The target is biogenesis of lysosome-related organelles complex 1 subunit 7, from Spizellomyces.

Target sequence: MSSPSTTPPVLLTPTLLPLLTHLDIQTLALRTTQSELYTEIEHLSAELQLLHATTTPPIDPQTLAASQNRLALLKKRITNMQGVLKGISDRVGRCENMLAGQTPR

Starting minibinder sequence: SEDLIERIQEKIDEYEDKISEIEDQIEKLLGKVEKLEKLVDGNDELKRKVKKLKRDVKINAKDNKRNAKAVDKLEKIVSS

Folding the sequences together gives this model.
Amino acid sequence: MSSPSTTPPVLLTPTLLPLLTHLDIQTLALRTTQSELYTEIEHLSAELQLLHATTTPPIDPQTLAASQNRLALLKKRITNMQGVLKGISDRVGRCENMLAGQTPR
Amino acid sequence: SEDLIERIQEKIDEYEDKISEIEDQIEKLLGKVEKLEKLVDGNDELKRKVKKLKRDVKINAKDNKRNAKAVDKLEKIVSS
């Protein structure tokens, strides 16, 4: 009586589990970096709003224009990233649908 | 006022660095998702993990939109 090797129908599972674990770590790391950025931006905004409420310092319009231009460019980069993240979400959704809707052959 | 302007510029430098880090993290996600697409096969545990990944990417997109709004708000404060 031999114990023949079974079909290895789960060979993809040992490959996919580490990949999905890495993706969990990467999405968490991304969320952490996004939260740090958000917190720093909101802190500066609150500080500037408080200064406006307590003082009216003279500000060089050309210097403010430089900062405004840099912030506009950062906003554009973030907007580009929004499209990429939506694309990733849609692609992962298609993978989910394949897993949920496919019958094994 | 020079101190204030210099501090705003320093913070913008920090934001640029964070945004570059976020761009790099997104590129890594793209590469891993491409690998996932090539390897997808039916499995209940994998299905649960892929569903969580979908939710997590949606959260990343929501947090990204929150950062865009935060930058927009700061830009308006700087220009007022």

All structures here were computed, and the effect of each sequence change was inferred from those predictions rather than measured.

Round 1 introduced E16Q/N43S into the binder, and the pair was predicted to be beneficial. On the first helix, position 16 exchanged a salt bridge to target R70 for a hydrogen bond and still lay against target L74. Binder D13 also paired with that arginine in the starting design, so a second acid may have been unnecessary. In the connecting loop, position 43 lost its hydrogen bond to target T13 and only grazed target L99. Neither change clearly explained the gain. This design became the parent, the basis for further substitutions.

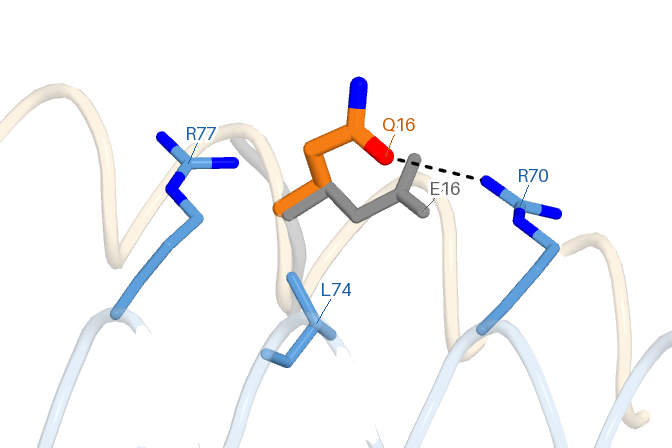
E16Q with target R70, L74 and R77, showing the old side chain in gray, the new one in orange and target residues in blue. Throughout, dashed lines are the polar contacts of just the one model drawn; some don't hold up in repeat predictions, and the text doesn't count them.

L4Y/L74F, in round 2, was expected to be a much weaker binder and was discarded. Y4 reached beyond target L51 to L48 and P57 and hydrogen-bonded to target H52. On the second helix, F74 kept target I41, L44 and L71 but traded S45 for L48. The binder shifted on the target, and its Y15 lost target L44. Two larger rings near the same leucines may have crowded the helices out of position.

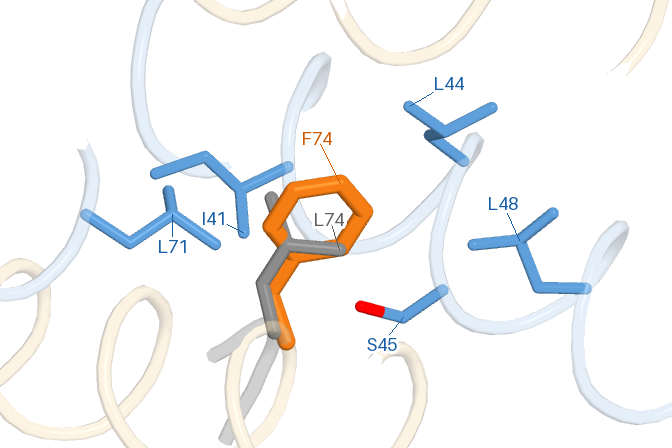
L74F among target I41, L44, S45, L48 and L71.

Round 3 tried K18Q/N60L, which was predicted to be deleterious, so the parent stayed. Q18 gave up a salt bridge to target E36 for a hydrogen bond to the backbone of target L37. L60 spread over target T27, L30, R31 and L85, but could not replace asparagine's hydrogen bond to the T27 backbone. The extra packing may not have repaid the lost polar interactions.

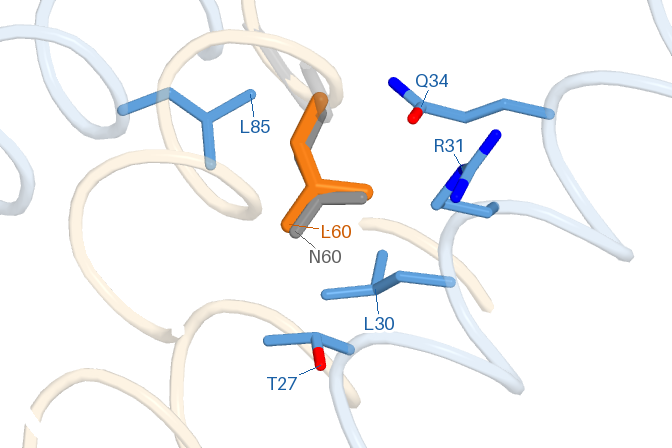
N60L beside target T27, L30, R31, Q34 and L85.

E34Y/A68Y came in round 4 and was expected to give a stronger binder. E34 had scarcely reached target R91, whereas Y34 lay against it and made a hydrogen bond. A68 had touched target I78, and Y68 covered K75 as well. Aromatic rings suit the long side chains of arginine and lysine, so either substitution could have helped. Both were carried into the new parent.

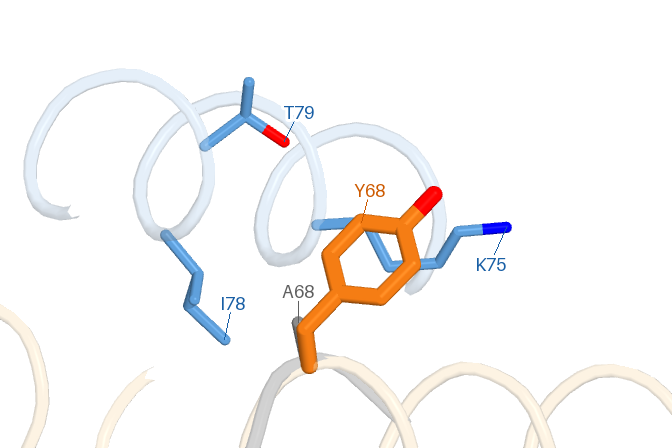
A68Y next to target K75, I78 and T79.

In round 5, I8V/E45D was predicted to be damaging and was dropped. V8 touched target L48 as isoleucine had, and neither acid at position 45 made a stable contact. The contacts left the result unexplained, though valine offers less nonpolar surface and both new residues favor helices less than those they replaced.

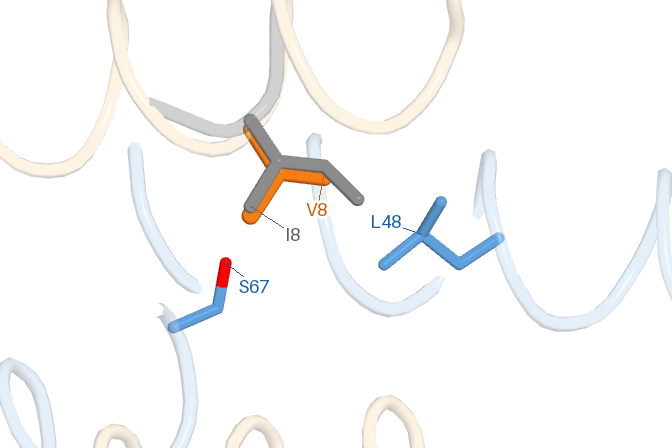
I8V near target L48 and S67.

A weaker binder was expected from E23D/N64T in round 6, and the parent was kept. D23 preserved the salt bridge to target R77 and the contact with target M81. N64 had hydrogen-bonded to target Q82 and the backbone of target I78, while T64 bonded to target Q34 instead. Binder residues A61 and K65 also lost their backbone hydrogen bonds to Q82, suggesting that the shorter side chain disturbed a local polar network.

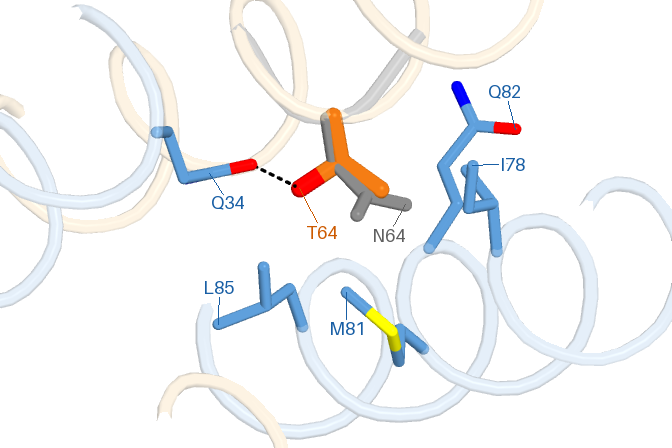
N64T with target Q34, I78, M81, Q82 and L85.

The prediction for R7H/I59F, in round 7, was neutral, and neither substitution was retained. H7 replaced a salt bridge to target E47 with a hydrogen bond, and F59 rested on target R31 as isoleucine had. Each position kept its partner, which may explain the small effect.

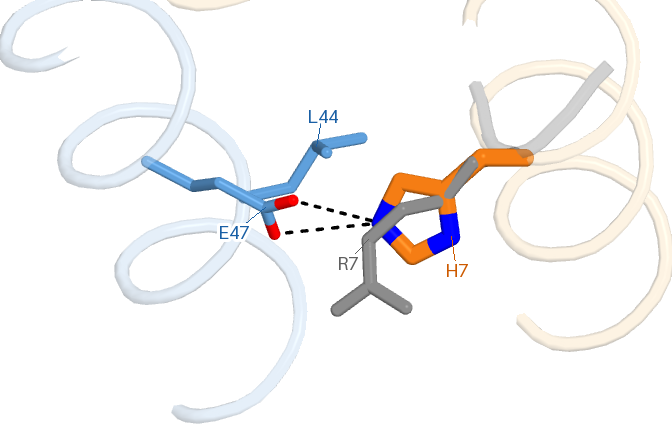
R7H alongside target L44 and E47.

Round 8 brought K11W/E45Y, which was predicted to be tolerated but no improvement, leaving the parent in place. W11 added target E40 to the existing contact with target L44. Y45 reached target L12 and L17, where glutamate had made no lasting contact. Covering more of the target did not in itself improve the prediction.

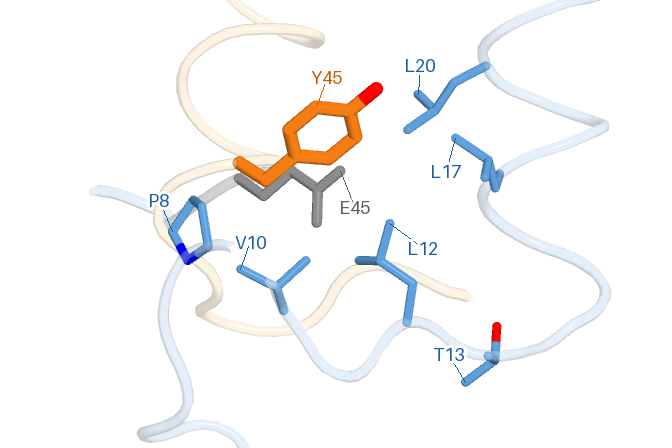
E45Y near target P8, V10, L12, T13, L17 and L20.

N64A/N67P, in round 9, was predicted to be strongly deleterious and was rejected. A64 merely touched target Q82, losing the hydrogen bonds to it and to target I78. P67 stayed against target L37 and Y38 but lost asparagine's hydrogen bonds to the backbone of target Q34 and Y38. Proline also lacks the amide hydrogen needed within a helix, so strain may have compounded the loss of polar contacts.

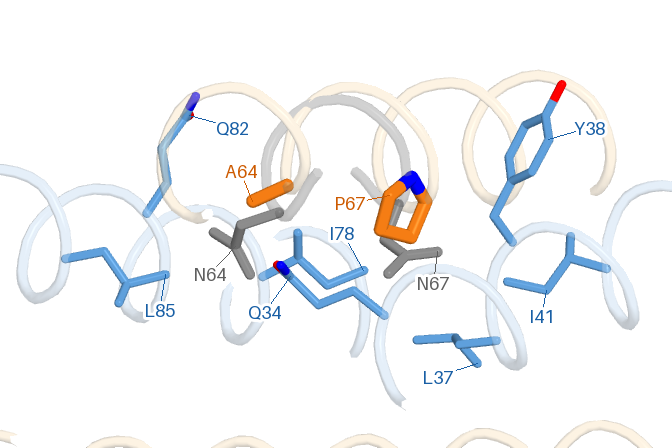
N64A and N67P facing target Q34, L37, Y38, I41, I78, Q82 and L85.

Round 10 tested L39I/E75D, an expected weaker binder that was set aside. At the end of the first helix, I39 kept target L16 but lost L12. D75 retained the salt bridge to target K75 and the contact with target L71, but no longer reached Q68. Both substitutions preserved chemical character while reducing reach, a plausible cause of the decline.

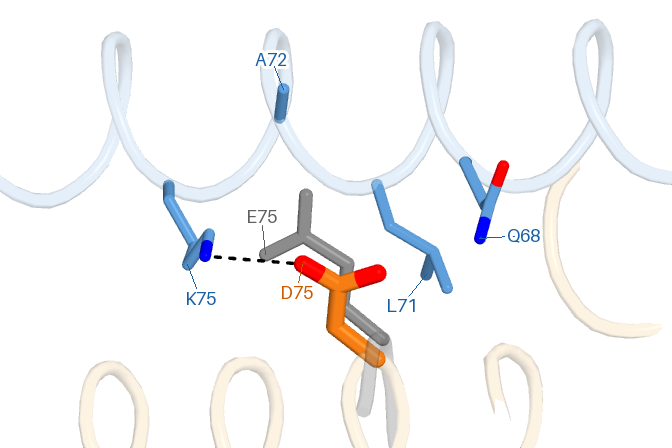
D75 replacing E75 beside target Q68, L71, A72 and K75.

With Q25K/K47R in round 11, the effect was predicted to be neutral, and the parent stood. K25 lay against target A29 and L30 without glutamine's hydrogen bonds to target T33 and the A29 backbone. R47 lost a hydrogen bond to the backbone of target L99, but still touched that residue and added target A100. These bonds appeared dispensable, unless the new packing offset their loss.

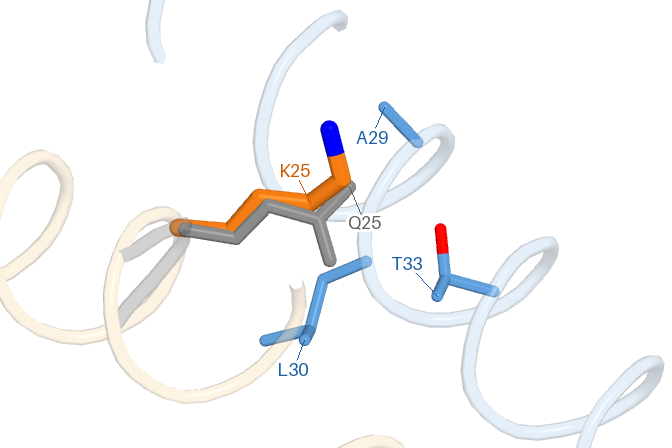
Q25K with target A29, L30 and T33.

L4F/Y68F, tried in round 12, was predicted to be tolerated, with no gain to carry forward. F4 added target L48 to leucine's contacts with target L51 and I59. F68 covered target K75 and I78 just as tyrosine had, suggesting that the hydroxyl mattered little. Since a ring could fit at position 4, suspicion for round 2 moved toward L74F, although the hydroxyl of Y4 remained a possible cause.

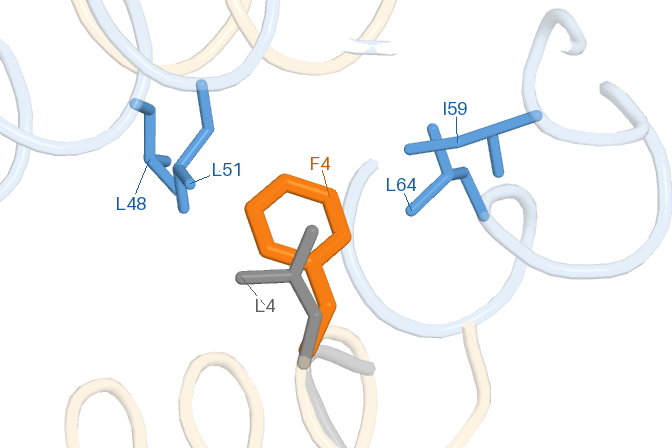
L4F among target L48, L51, I59 and L64.

In round 13, V50F/I77L was predicted to be deleterious and was not adopted. F50 kept target C95 and L99 but exchanged E96 for L20, which binder L46 no longer touched. L77 retained target S45, L48 and Q49 and gained a backbone hydrogen bond with target H52, while binder I8 lost L48. Each substitution may have gained contact at a neighbor's expense.

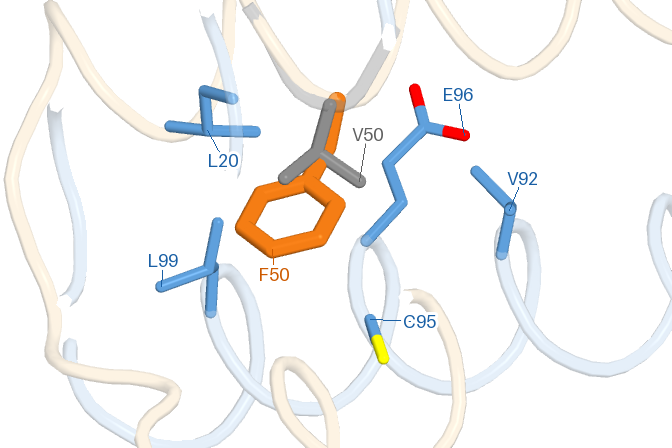
V50F amid target L20, V92, C95, E96 and L99.

Round 14 introduced E14N/L53I, which was expected to bind more weakly, so the parent remained. N14 replaced an acid close to target E40 with a hydrogen-bonding amide, and I53 added target L20 to leucine's contacts with target L23 and V92. Both looked favorable, so the contacts did not explain the outcome. Asparagine and isoleucine are, however, poorer helix formers than glutamate and leucine.

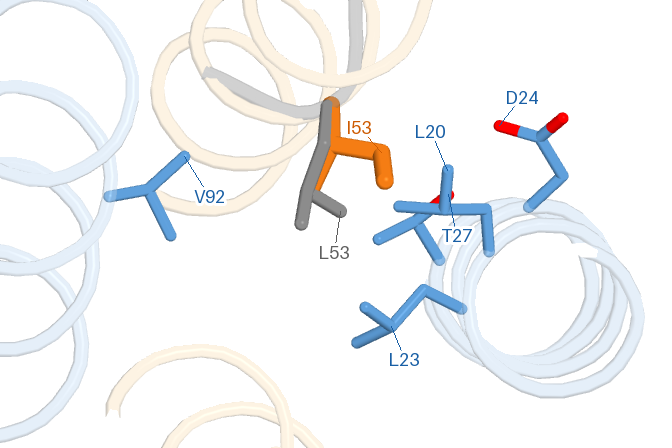
L53I with target L20, L23, D24, T27 and V92.

I12V/L53M followed in round 15, was predicted to be damaging and was discarded. The smaller V12 kept target R70 and L71 but lost S67. M53 touched target L23 and V92, as leucine had. Together with round 14, this hinted that leucine's shape suited position 53, though neither round isolated that position.

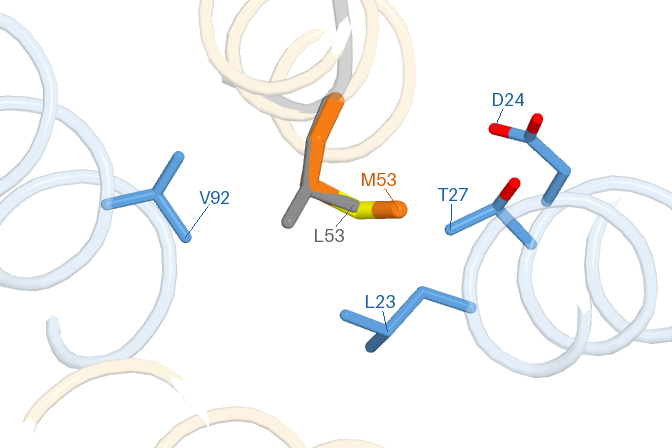
L53M beside target L23, D24, T27 and V92.

A deleterious effect was predicted for K32G/S43N in round 16, and the parent was unchanged. K32 had stretched across target L19, H22, L23 and Q26, whereas glycine only brushed the two leucines. Restoring N43 gave faint contacts with target T13 and L99, without the original hydrogen bond. Glycine probably cost both packing and helix stability, although reversing a round 1 substitution could also have contributed.

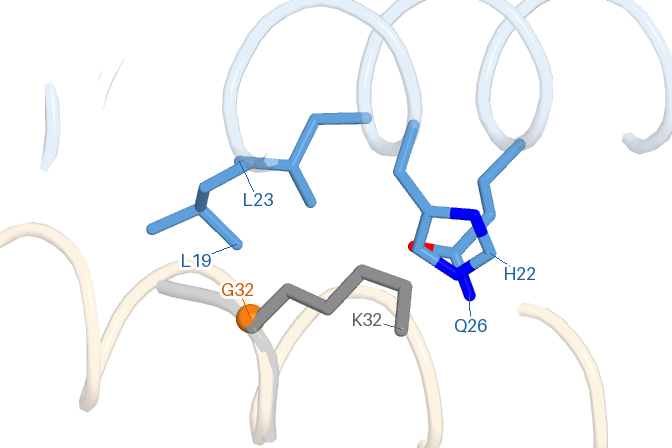
K32G opposite target L19, H22, L23 and Q26.

Round 17 made I26V/K49R, which was predicted to be advantageous and became the parent. V26 lost target M81 but kept L30, V84 and L85. K49 had simply rested on target L20, while R49 also hydrogen-bonded to its backbone and formed a salt bridge with target D24. Arginine's ability to bond to several partners offers the clearer explanation, but the two substitutions were never separated.

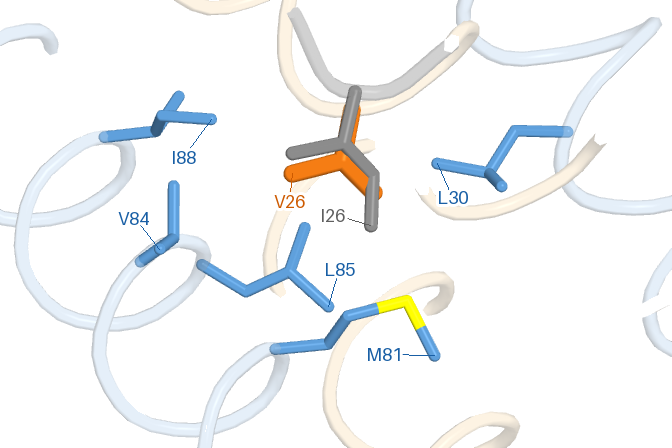
I26V surrounded by target L30, M81, V84, L85 and I88.

The best design carried E16Q/I26V/E34Y/N43S/K49R/A68Y. Its interface was confidently predicted, and it was expected to be a much stronger binder than the starting design.

Final sequence: SEDLIERIQEKIDEYQDKISEIEDQVEKLLGKVYKLEKLVDGSDELKRRVKKLKRDVKINAKDNKRNYKAVDKLEKIVSS

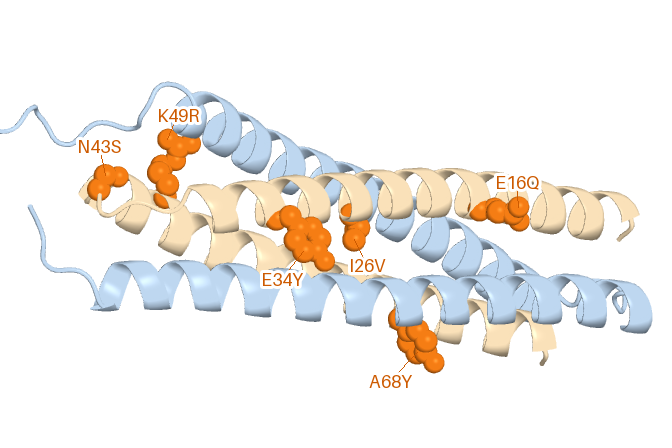
The final complex, with the target in pale blue, the binder in pale orange and side chains that differ from the start as orange spheres.

The predictions favor two binder helices presenting closely fitted nonpolar side chains along the target's helices. Binder I8, I12, Y15 and L74 covered the region around target L44, L48 and L71, while I19, I22 and V26 continued along target L37, I78, M81 and L85. Binder V50, L53 and the long K32 met the region around target L19, L23, V92 and L99. Among these nonpolar stretches, the predictions favor asparagines at binder positions 60, 64 and 67 to hydrogen-bond with the target's backbone and Q82.

The improved designs also placed rings at binder positions 34 and 68 against target R91 and K75, arginine at 49 beside target D24, glutamine at 16 and serine at 43, though every substitution was tested in a pair. Binder positions 7, 11, 25, 47 and 59 appeared permissive. The predictions argue against glycine or proline within the helices, rings at 50 or 74, replacing the three asparagines, and shortening the side chains at 8, 12, 23 or 75.